Q: The target is a bacterial transcriptional regulator, with this sequence: MVKRTPKRRSIIKTVDEEYKLTKPRKGAKLRREVWQSEDGEVVRYNLAYINHRICGRDNGRVLGYDNSHEGHHRHFMGSVEPVLFDSYETIVQRFEDEPAGMWRKEDEQAKSQGYRGHRNR

The starting minibinder is: MKKLKEKDKKLLKIFIKRLKVIRKKFKKYVKENKKNKEKYKEYKYYLDHAEALLGDVEYILKNGLPIGDQYKWMKLEITYLEKVVKEV

A model of the two together, with the target as the first chain:
Amino acid sequence: MVKRTPKRRSIIKTVDEEYKLTKPRKGAKLRREVWQSEDGEVVRYNLAYINHRICGRDNGRVLGYDNSHEGHHRHFMGSVEPVLFDSYETIVQRFEDEPAGMWRKEDEQAKSQGYRGHRNR
Amino acid sequence: MKKLKEKDKKLLKIFIKRLKVIRKKFKKYVKENKKNKEKYKEYKYYLDHAEALLGDVEYILKNGLPIGDQYKWMKLEITYLEKVVKEV
């Protein structure tokens, strides 16, 4: 067995959740992935609202927060921007707060087109 | 074998109670606006959402399905609908 010499604790994926939204957002989902060290520190995260019907870029990611590539980033409709990091809990709060405004716009569009605007009953 | 924990049962019952309030309010708005086609369509749209979500939560509770941390996302949808029903 090859012995590694880490000074760091092991990192374990502790959360891997997918929540399928119901109509009118059938087919869309919310996703949360979290990796933690042994002492419970969040080392990596990926939070995403995915809806291929309104976002054809970035694998359908309408909104996302992750830190997989040098620092912390917000994904929005195909664009990526750095974000200030205070804590994982603050990032989660942002992710939890923003969908309501997006869902409001989606629902307004759907109402003006009638229910049939979703292509399928 | 995983099964629905007692604390999660209590949480789902709270979600069901909140959703039933939302459904009742949208049902009232639909009934009051049967002759206003635009408002009827709007309120029916949200009523359909509330009924679908309520059905999903009731199914989970009835069948004792584990929910893990999914309750956070259920809460987001419920909170959204509560905001919408207050605004109409």

All structures here are computer models of the target with its binder, and the binding outcomes are predicted from them, not measured.

The first round makes two mutations in binder helix 3, K72F and Y80F. K72 sits near the target's like-charged R32. Y80 lies against target A100, W103 and R104, hydrogen bonding to D107 and the W103 backbone. What happens?

A: The variant is predicted to bind far worse, so the starting design remains the parent, the best so far. The model cannot place the variant reliably, leaving no contacts to interpret. Phenylalanine lacks the hydroxyl that tyrosine uses for hydrogen bonding, but either mutation could be responsible.

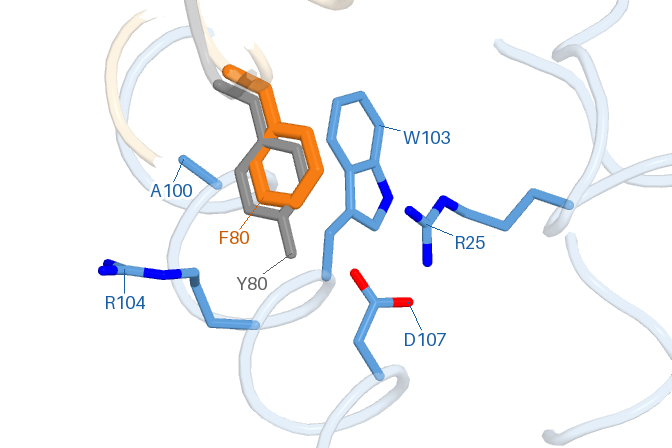
Y80F near target R25, A100, W103, R104 and D107, with the old side chain gray, the new one orange and target residues blue. Only one of the repeated predictions is pictured each time, with dashes for its possible hydrogen bonds; the text follows the consensus of the predictions, so the two can differ.

Q: What about E42R with A52V, in helix 2? E42 forms a salt bridge with target K111, and A52 rests against target T22.

A: This is a poorer predicted binder than the parent. R42 pairs with target E108 but puts a positive charge beside K111, while V52 touches target K23 instead of T22. Charge repulsion may contribute, though the valine's effect cannot be separated out.

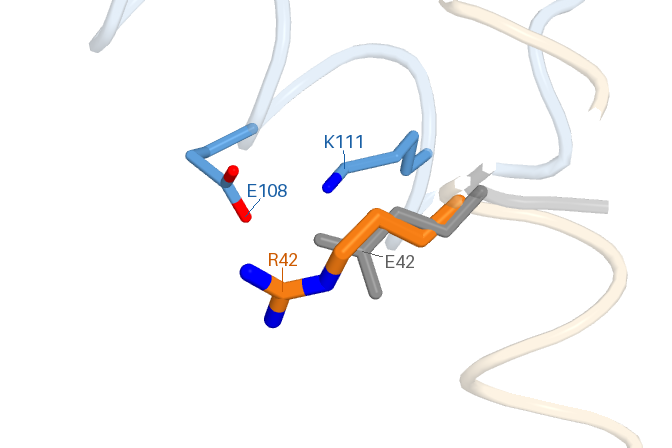
E42R with target E108 and K111.

Q: L53, in helix 2, only grazes target Y19 and T22. How does L53E fare?

A: It is expected to be a weaker binder. E53 lies against target T22 but gains no salt bridge or hydrogen bond. Partly shielding a charge from water without giving it a partner is a plausible cost.

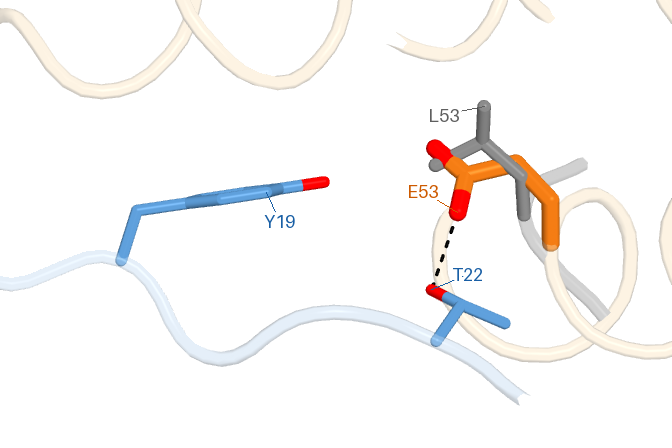
L53E with target Y19 and T22.

Q: W73, in helix 3, nestles among target Y19, L30, R32 and F95. What does W73F do?

A: The design is predicted to bind better and becomes the parent. F73 keeps those neighbors and also reaches target R31. The smaller ring, still aromatic and hydrophobic, probably settles more easily between the target's strands and the helix carrying F95.

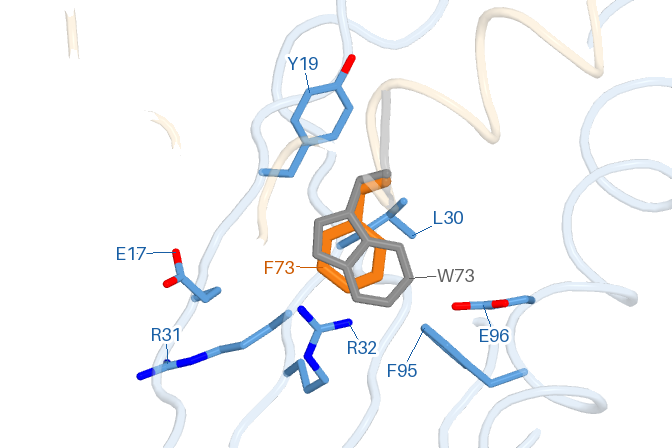
W73F among target E17, Y19, L30, R31, R32, F95 and E96.

Q: Next come D69E and E77D. D69, in the loop before helix 3, touches target E17 and forms a salt bridge with R32. E77, in helix 3, hydrogen bonds to target Y19 and contacts L21 and W103. What follows?

A: Predicted binding is about the same, and the parent stays. E69 keeps the salt bridge and makes a backbone hydrogen bond to target E17. The shorter D77 loses the bond to Y19 and only skims its surroundings, while binder A52 picks up target T22. Both mutations preserve charge, which may explain the tolerance.

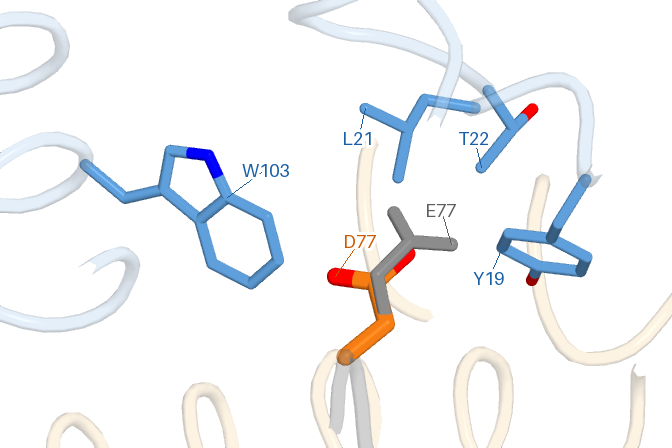
E77D with target Y19, L21, T22 and W103.

Q: In helix 2, Y46 lies against target D107 and K111, and H49 against target K23 and P24. What comes of Y46D with H49W?

A: The result is a much poorer predicted binder. D46 forms a salt bridge with target K111, but binder E42 loses its own. W49 keeps P24 and hydrogen bonds to target T22, yet loses K23. T22 also trades a hydrogen bond with binder D56 for one with E77. Removing one ring and enlarging another may unsettle the helix's fit, with neither mutation isolated.

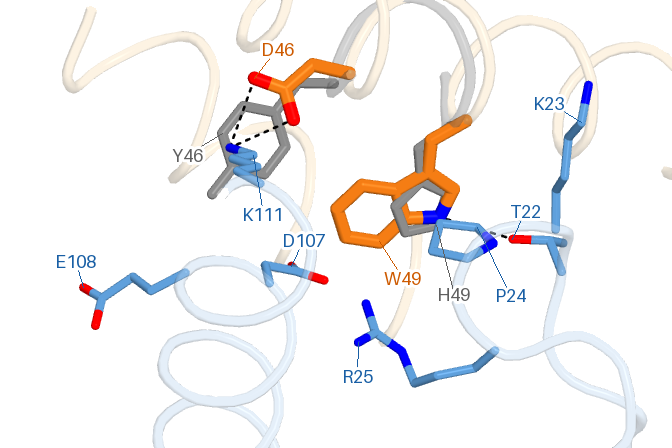
H49W and Y46D with target T22, K23, P24, R25, D107, E108 and K111.

Q: And H49E alone, replacing that histidine beside target K23 and P24?

A: It is predicted to bind worse. E49 retains P24 and gains a salt bridge with target R25, but it leaves K23 and approaches the negative D107. Binder Y45 and Y46 also lose target K111. The lost packing and nearby like charge seem to outweigh the new ion pair.

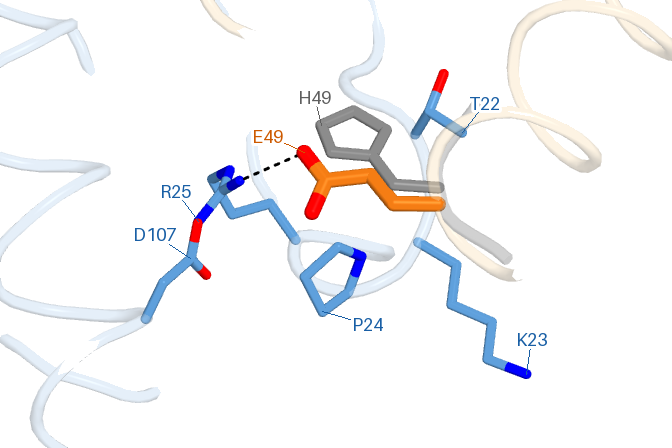
H49E with target T22, K23, P24, R25 and D107.

Q: Another round combines K72R and L76Q in helix 3. K72 is near target R32, and L76 leans on target E96. How does that go?

A: A far weaker binder is expected. R72, still near R32, forms a salt bridge with E96. Q76 hydrogen bonds to the E96 backbone and touches target W103, but binder F73 loses target F95. A polar amide in place of leucine may disturb this hydrophobic patch, although this round alone cannot assign the loss.

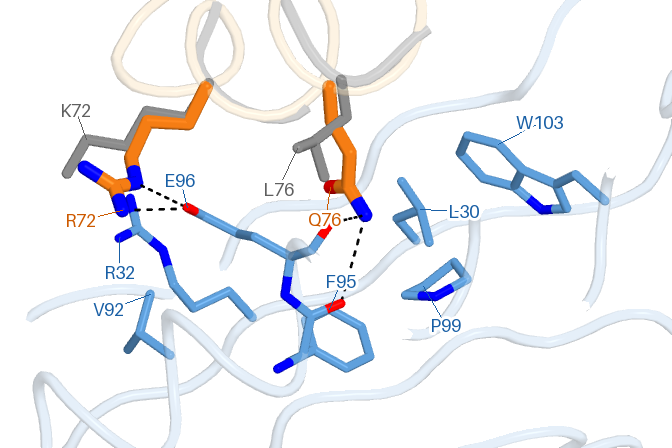
L76Q and K72R with target L30, R32, V92, F95, E96, P99 and W103.

Q: What does D69E do by itself, where the aspartate touches target E17 and pairs with R32?

A: Predicted binding is essentially unchanged, so the mutation is not kept. E69 stays against E17 and bonds to it through the backbone, but this time has no salt bridge with R32. That ion pair appears dispensable.

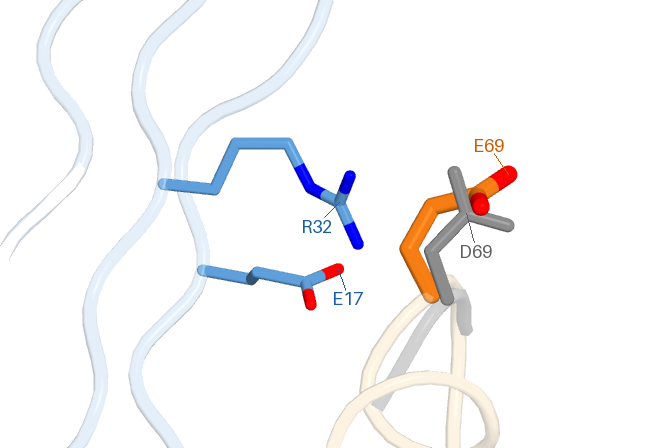
D69E with target E17 and R32.

Q: Now K72R is paired with D48G. D48, in helix 2, makes only glancing contact with target K23 and Y115, and K72 still neighbors target R32. What is the outcome?

A: This is a better predicted binder, and both mutations enter the parent. R72 remains near R32 but lies along target E96, forming a salt bridge. G48 just brushes K23. Helix 2 also changes partners: binder K41 and E42 meet target Y115, and Y45 meets H118, while E42, Y45 and Y46 stop pressing against K111. Arginine's reach and the room left by glycine could both help, so neither gets sole credit. The result also casts more suspicion on L76Q in the earlier pairing.

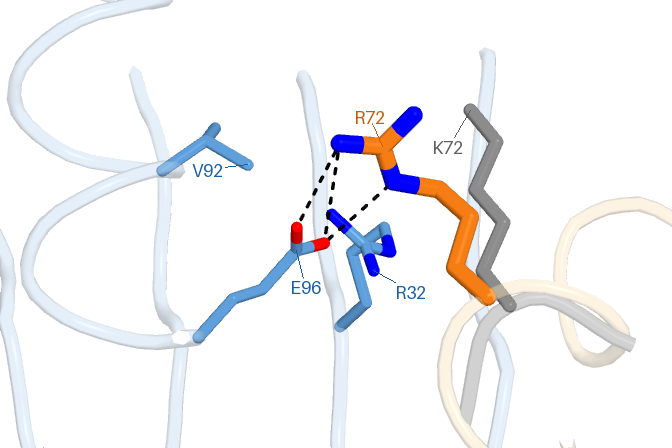
K72R with target R32, V92 and E96.

Q: E42 now pairs with target K111 and touches Y115, while R72 pairs with target E96. What about E42L with R72F?

A: The variant is predicted to bind much worse. L42 touches K111, and F72 contacts target R32, V92, F95 and E96, but both salt bridges vanish. Despite some gains around target E17 and E18, helix 2 loses contacts with target Y115, H118 and K23. The added hydrophobic contact apparently fails to compensate, though the blame cannot be divided.

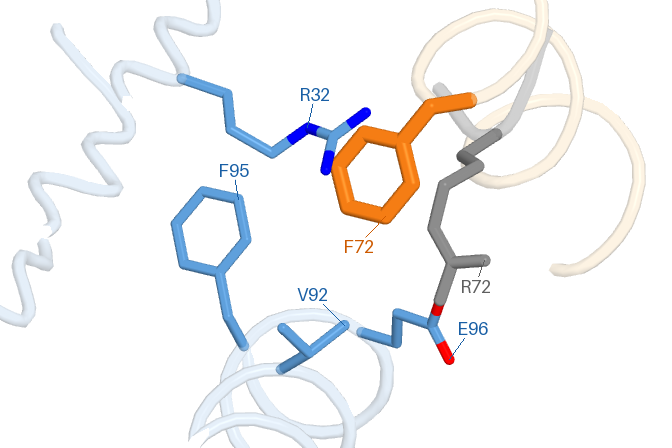
R72F with target R32, V92, F95 and E96.

Q: H49 still rests on target K23 and P24. How does H49Q compare?

A: It is expected to be a weaker binder. Q49 keeps P24 and hydrogen bonds to target R25 and D107, but loses K23, and binder K41, E42 and Y45 all leave target Y115. Since a neutral replacement also falls short, charge alone is unlikely to explain H49E. Histidine's compact ring may simply fit this target loop best.

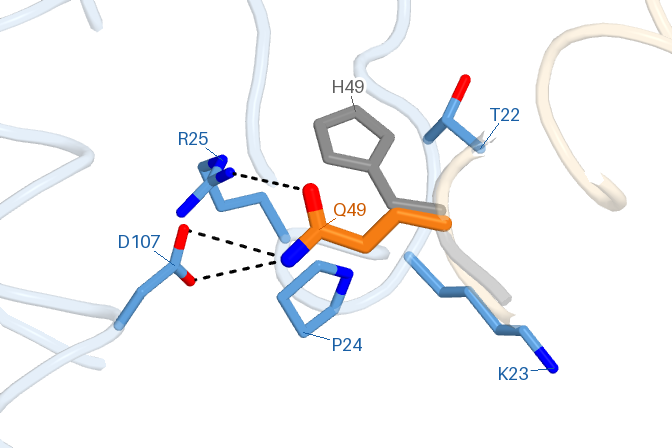
H49Q with target T22, K23, P24, R25 and D107.

Q: What of L53Y with M74E? L53 lightly touches target Y19 and T22, and M74, in helix 3, lies against Y19.

A: Together they give a far poorer predicted binder, with no dependable modeled arrangement. Crowding by tyrosine or a charge against the target's Y19 ring could be at fault, but there are no contacts to decide it.

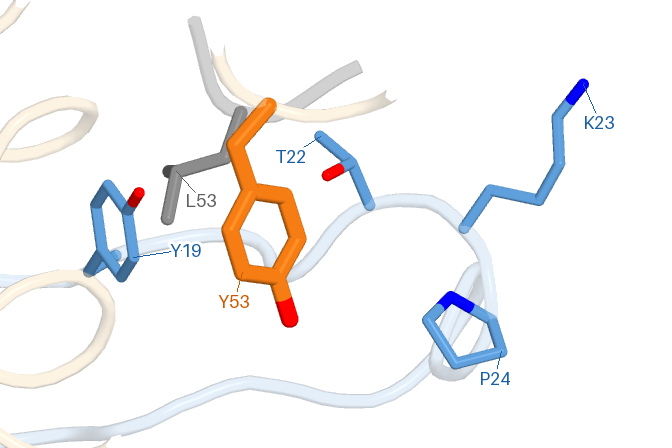
L53Y with target Y19, T22, K23 and P24.

Q: K44, in helix 2, just skims target N120, and R72 has its salt bridge with target E96. What happens with K44W and R72D?

A: This design is predicted to bind far worse, and its position on the target is uncertain. Aspartate would put a negative charge near E96, a plausible penalty, but the bulky tryptophan may also matter.

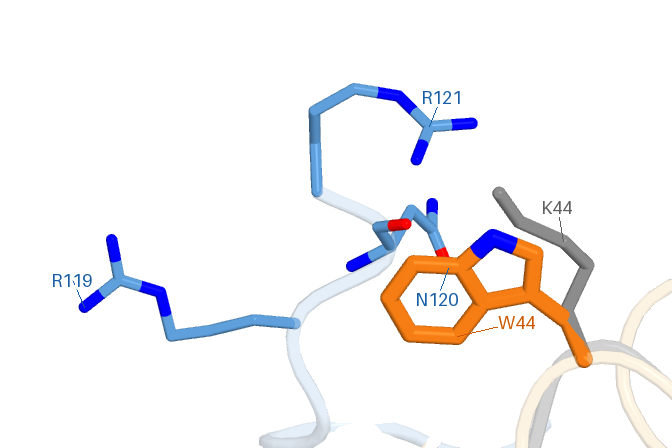
K44W, with the variant laid onto the earlier design's pose, near target R119, N120 and R121.

Q: E77 hydrogen bonds to target Y19 and touches L21 and W103. What does E77V do?

A: It makes a poorer predicted binder. V77 keeps only W103. Elsewhere, binder E42 and Y45 shift from target Y115 and H118 toward K111, and binder Q70 loses a backbone bond to target E17. Aspartate also gave up the Y19 bond without a net penalty, so valine's lack of polarity or its branched shape, less suited to helices, may be the problem.

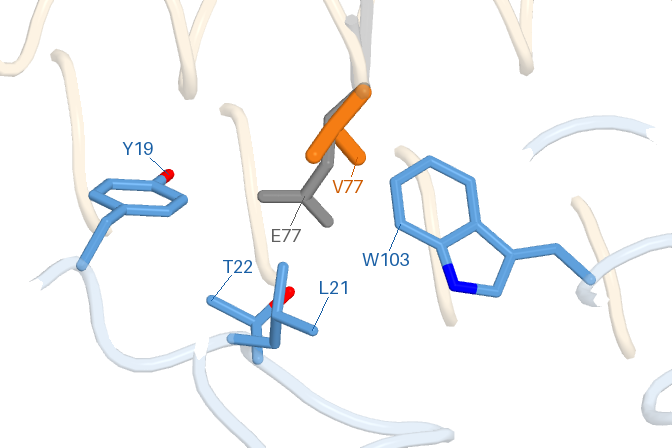
E77V with target Y19, L21, T22 and W103.

Q: Y46 now contacts just target D107. What about Y46F?

A: It is predicted to bind about as well as the parent, which is retained. F46 touches D107 too, suggesting that the hydroxyl adds little here.

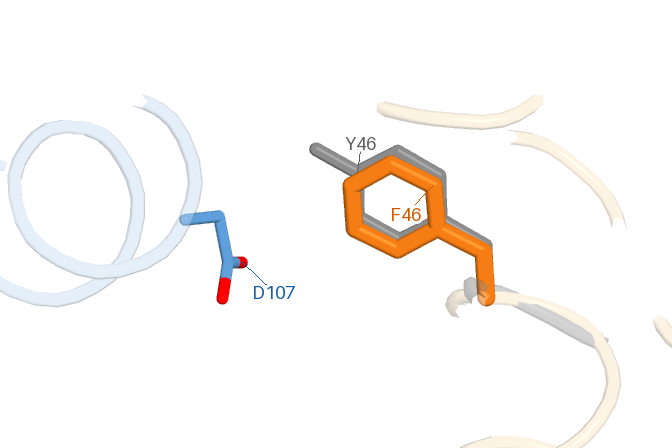
Y46F with target D107.

Q: How about E42M with D56N, in helix 2? E42 pairs with target K111 and touches Y115, while D56 grazes target T22.

A: Expected binding hardly changes, and neither mutation is adopted. M42 keeps Y115 without the salt bridge, N56 still grazes T22, and binder A52 loses T22. The K111 ion pair therefore seems optional, at least in this combination.

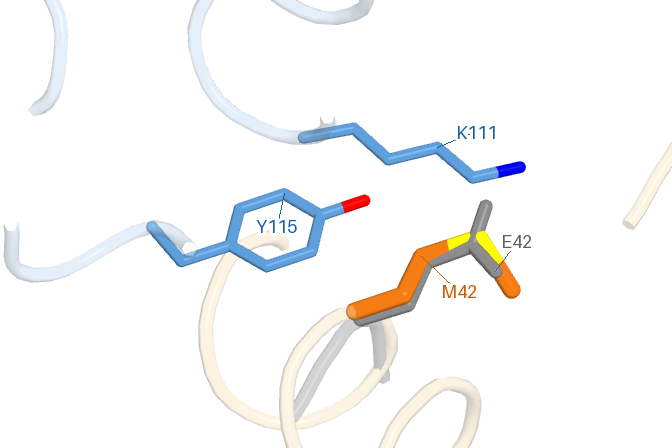
E42M with target K111 and Y115.

Q: Which design is best overall?

A: The one carrying D48G, K72R and W73F, which is predicted to bind far better than the start: MKKLKEKDKKLLKIFIKRLKVIRKKFKKYVKENKKNKEKYKEYKYYLGHAEALLGDVEYILKNGLPIGDQYRFMKLEITYLEKVVKEV

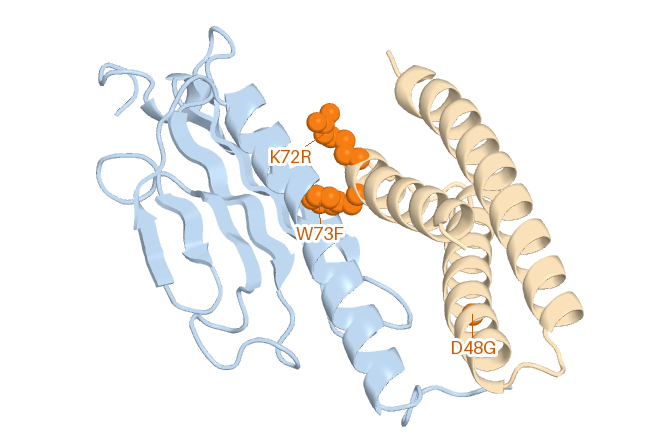
The whole final complex, with the target pale blue, the binder pale orange and side chains that differ from the start as orange spheres.

Q: What does this target want from a binder?

A: In helix 3, the predictions favor phenylalanine over tryptophan at 73, against target Y19, L30, R31, R32 and F95. They favor an acidic residue over valine at 77, near target Y19 and W103. The best design also has R72 pairing with target E96, hydrophobic M74 and L76, and Y80 bonding to target D107, though these were changed only in pairs. Binder Y45 and E87, never varied, contact the target's P24, D107 and Y115, and its R104, respectively.

In helix 2, the predictions favor histidine at 49 against target K23 and P24, and leucine over glutamate at 53. Either tyrosine or phenylalanine serves at 46, and glycine at 48 accompanies R72 in the best design. Position 42 accepts glutamate or methionine, and loop position 69 either acid.

The predictions argue against replacing H49, putting an unpartnered charge at 53 and, less certainly, making 74 or 76 polar or removing the positive charge at 72. New salt bridges and hydrogen bonds repeatedly fail to improve predicted binding when existing packing is lost.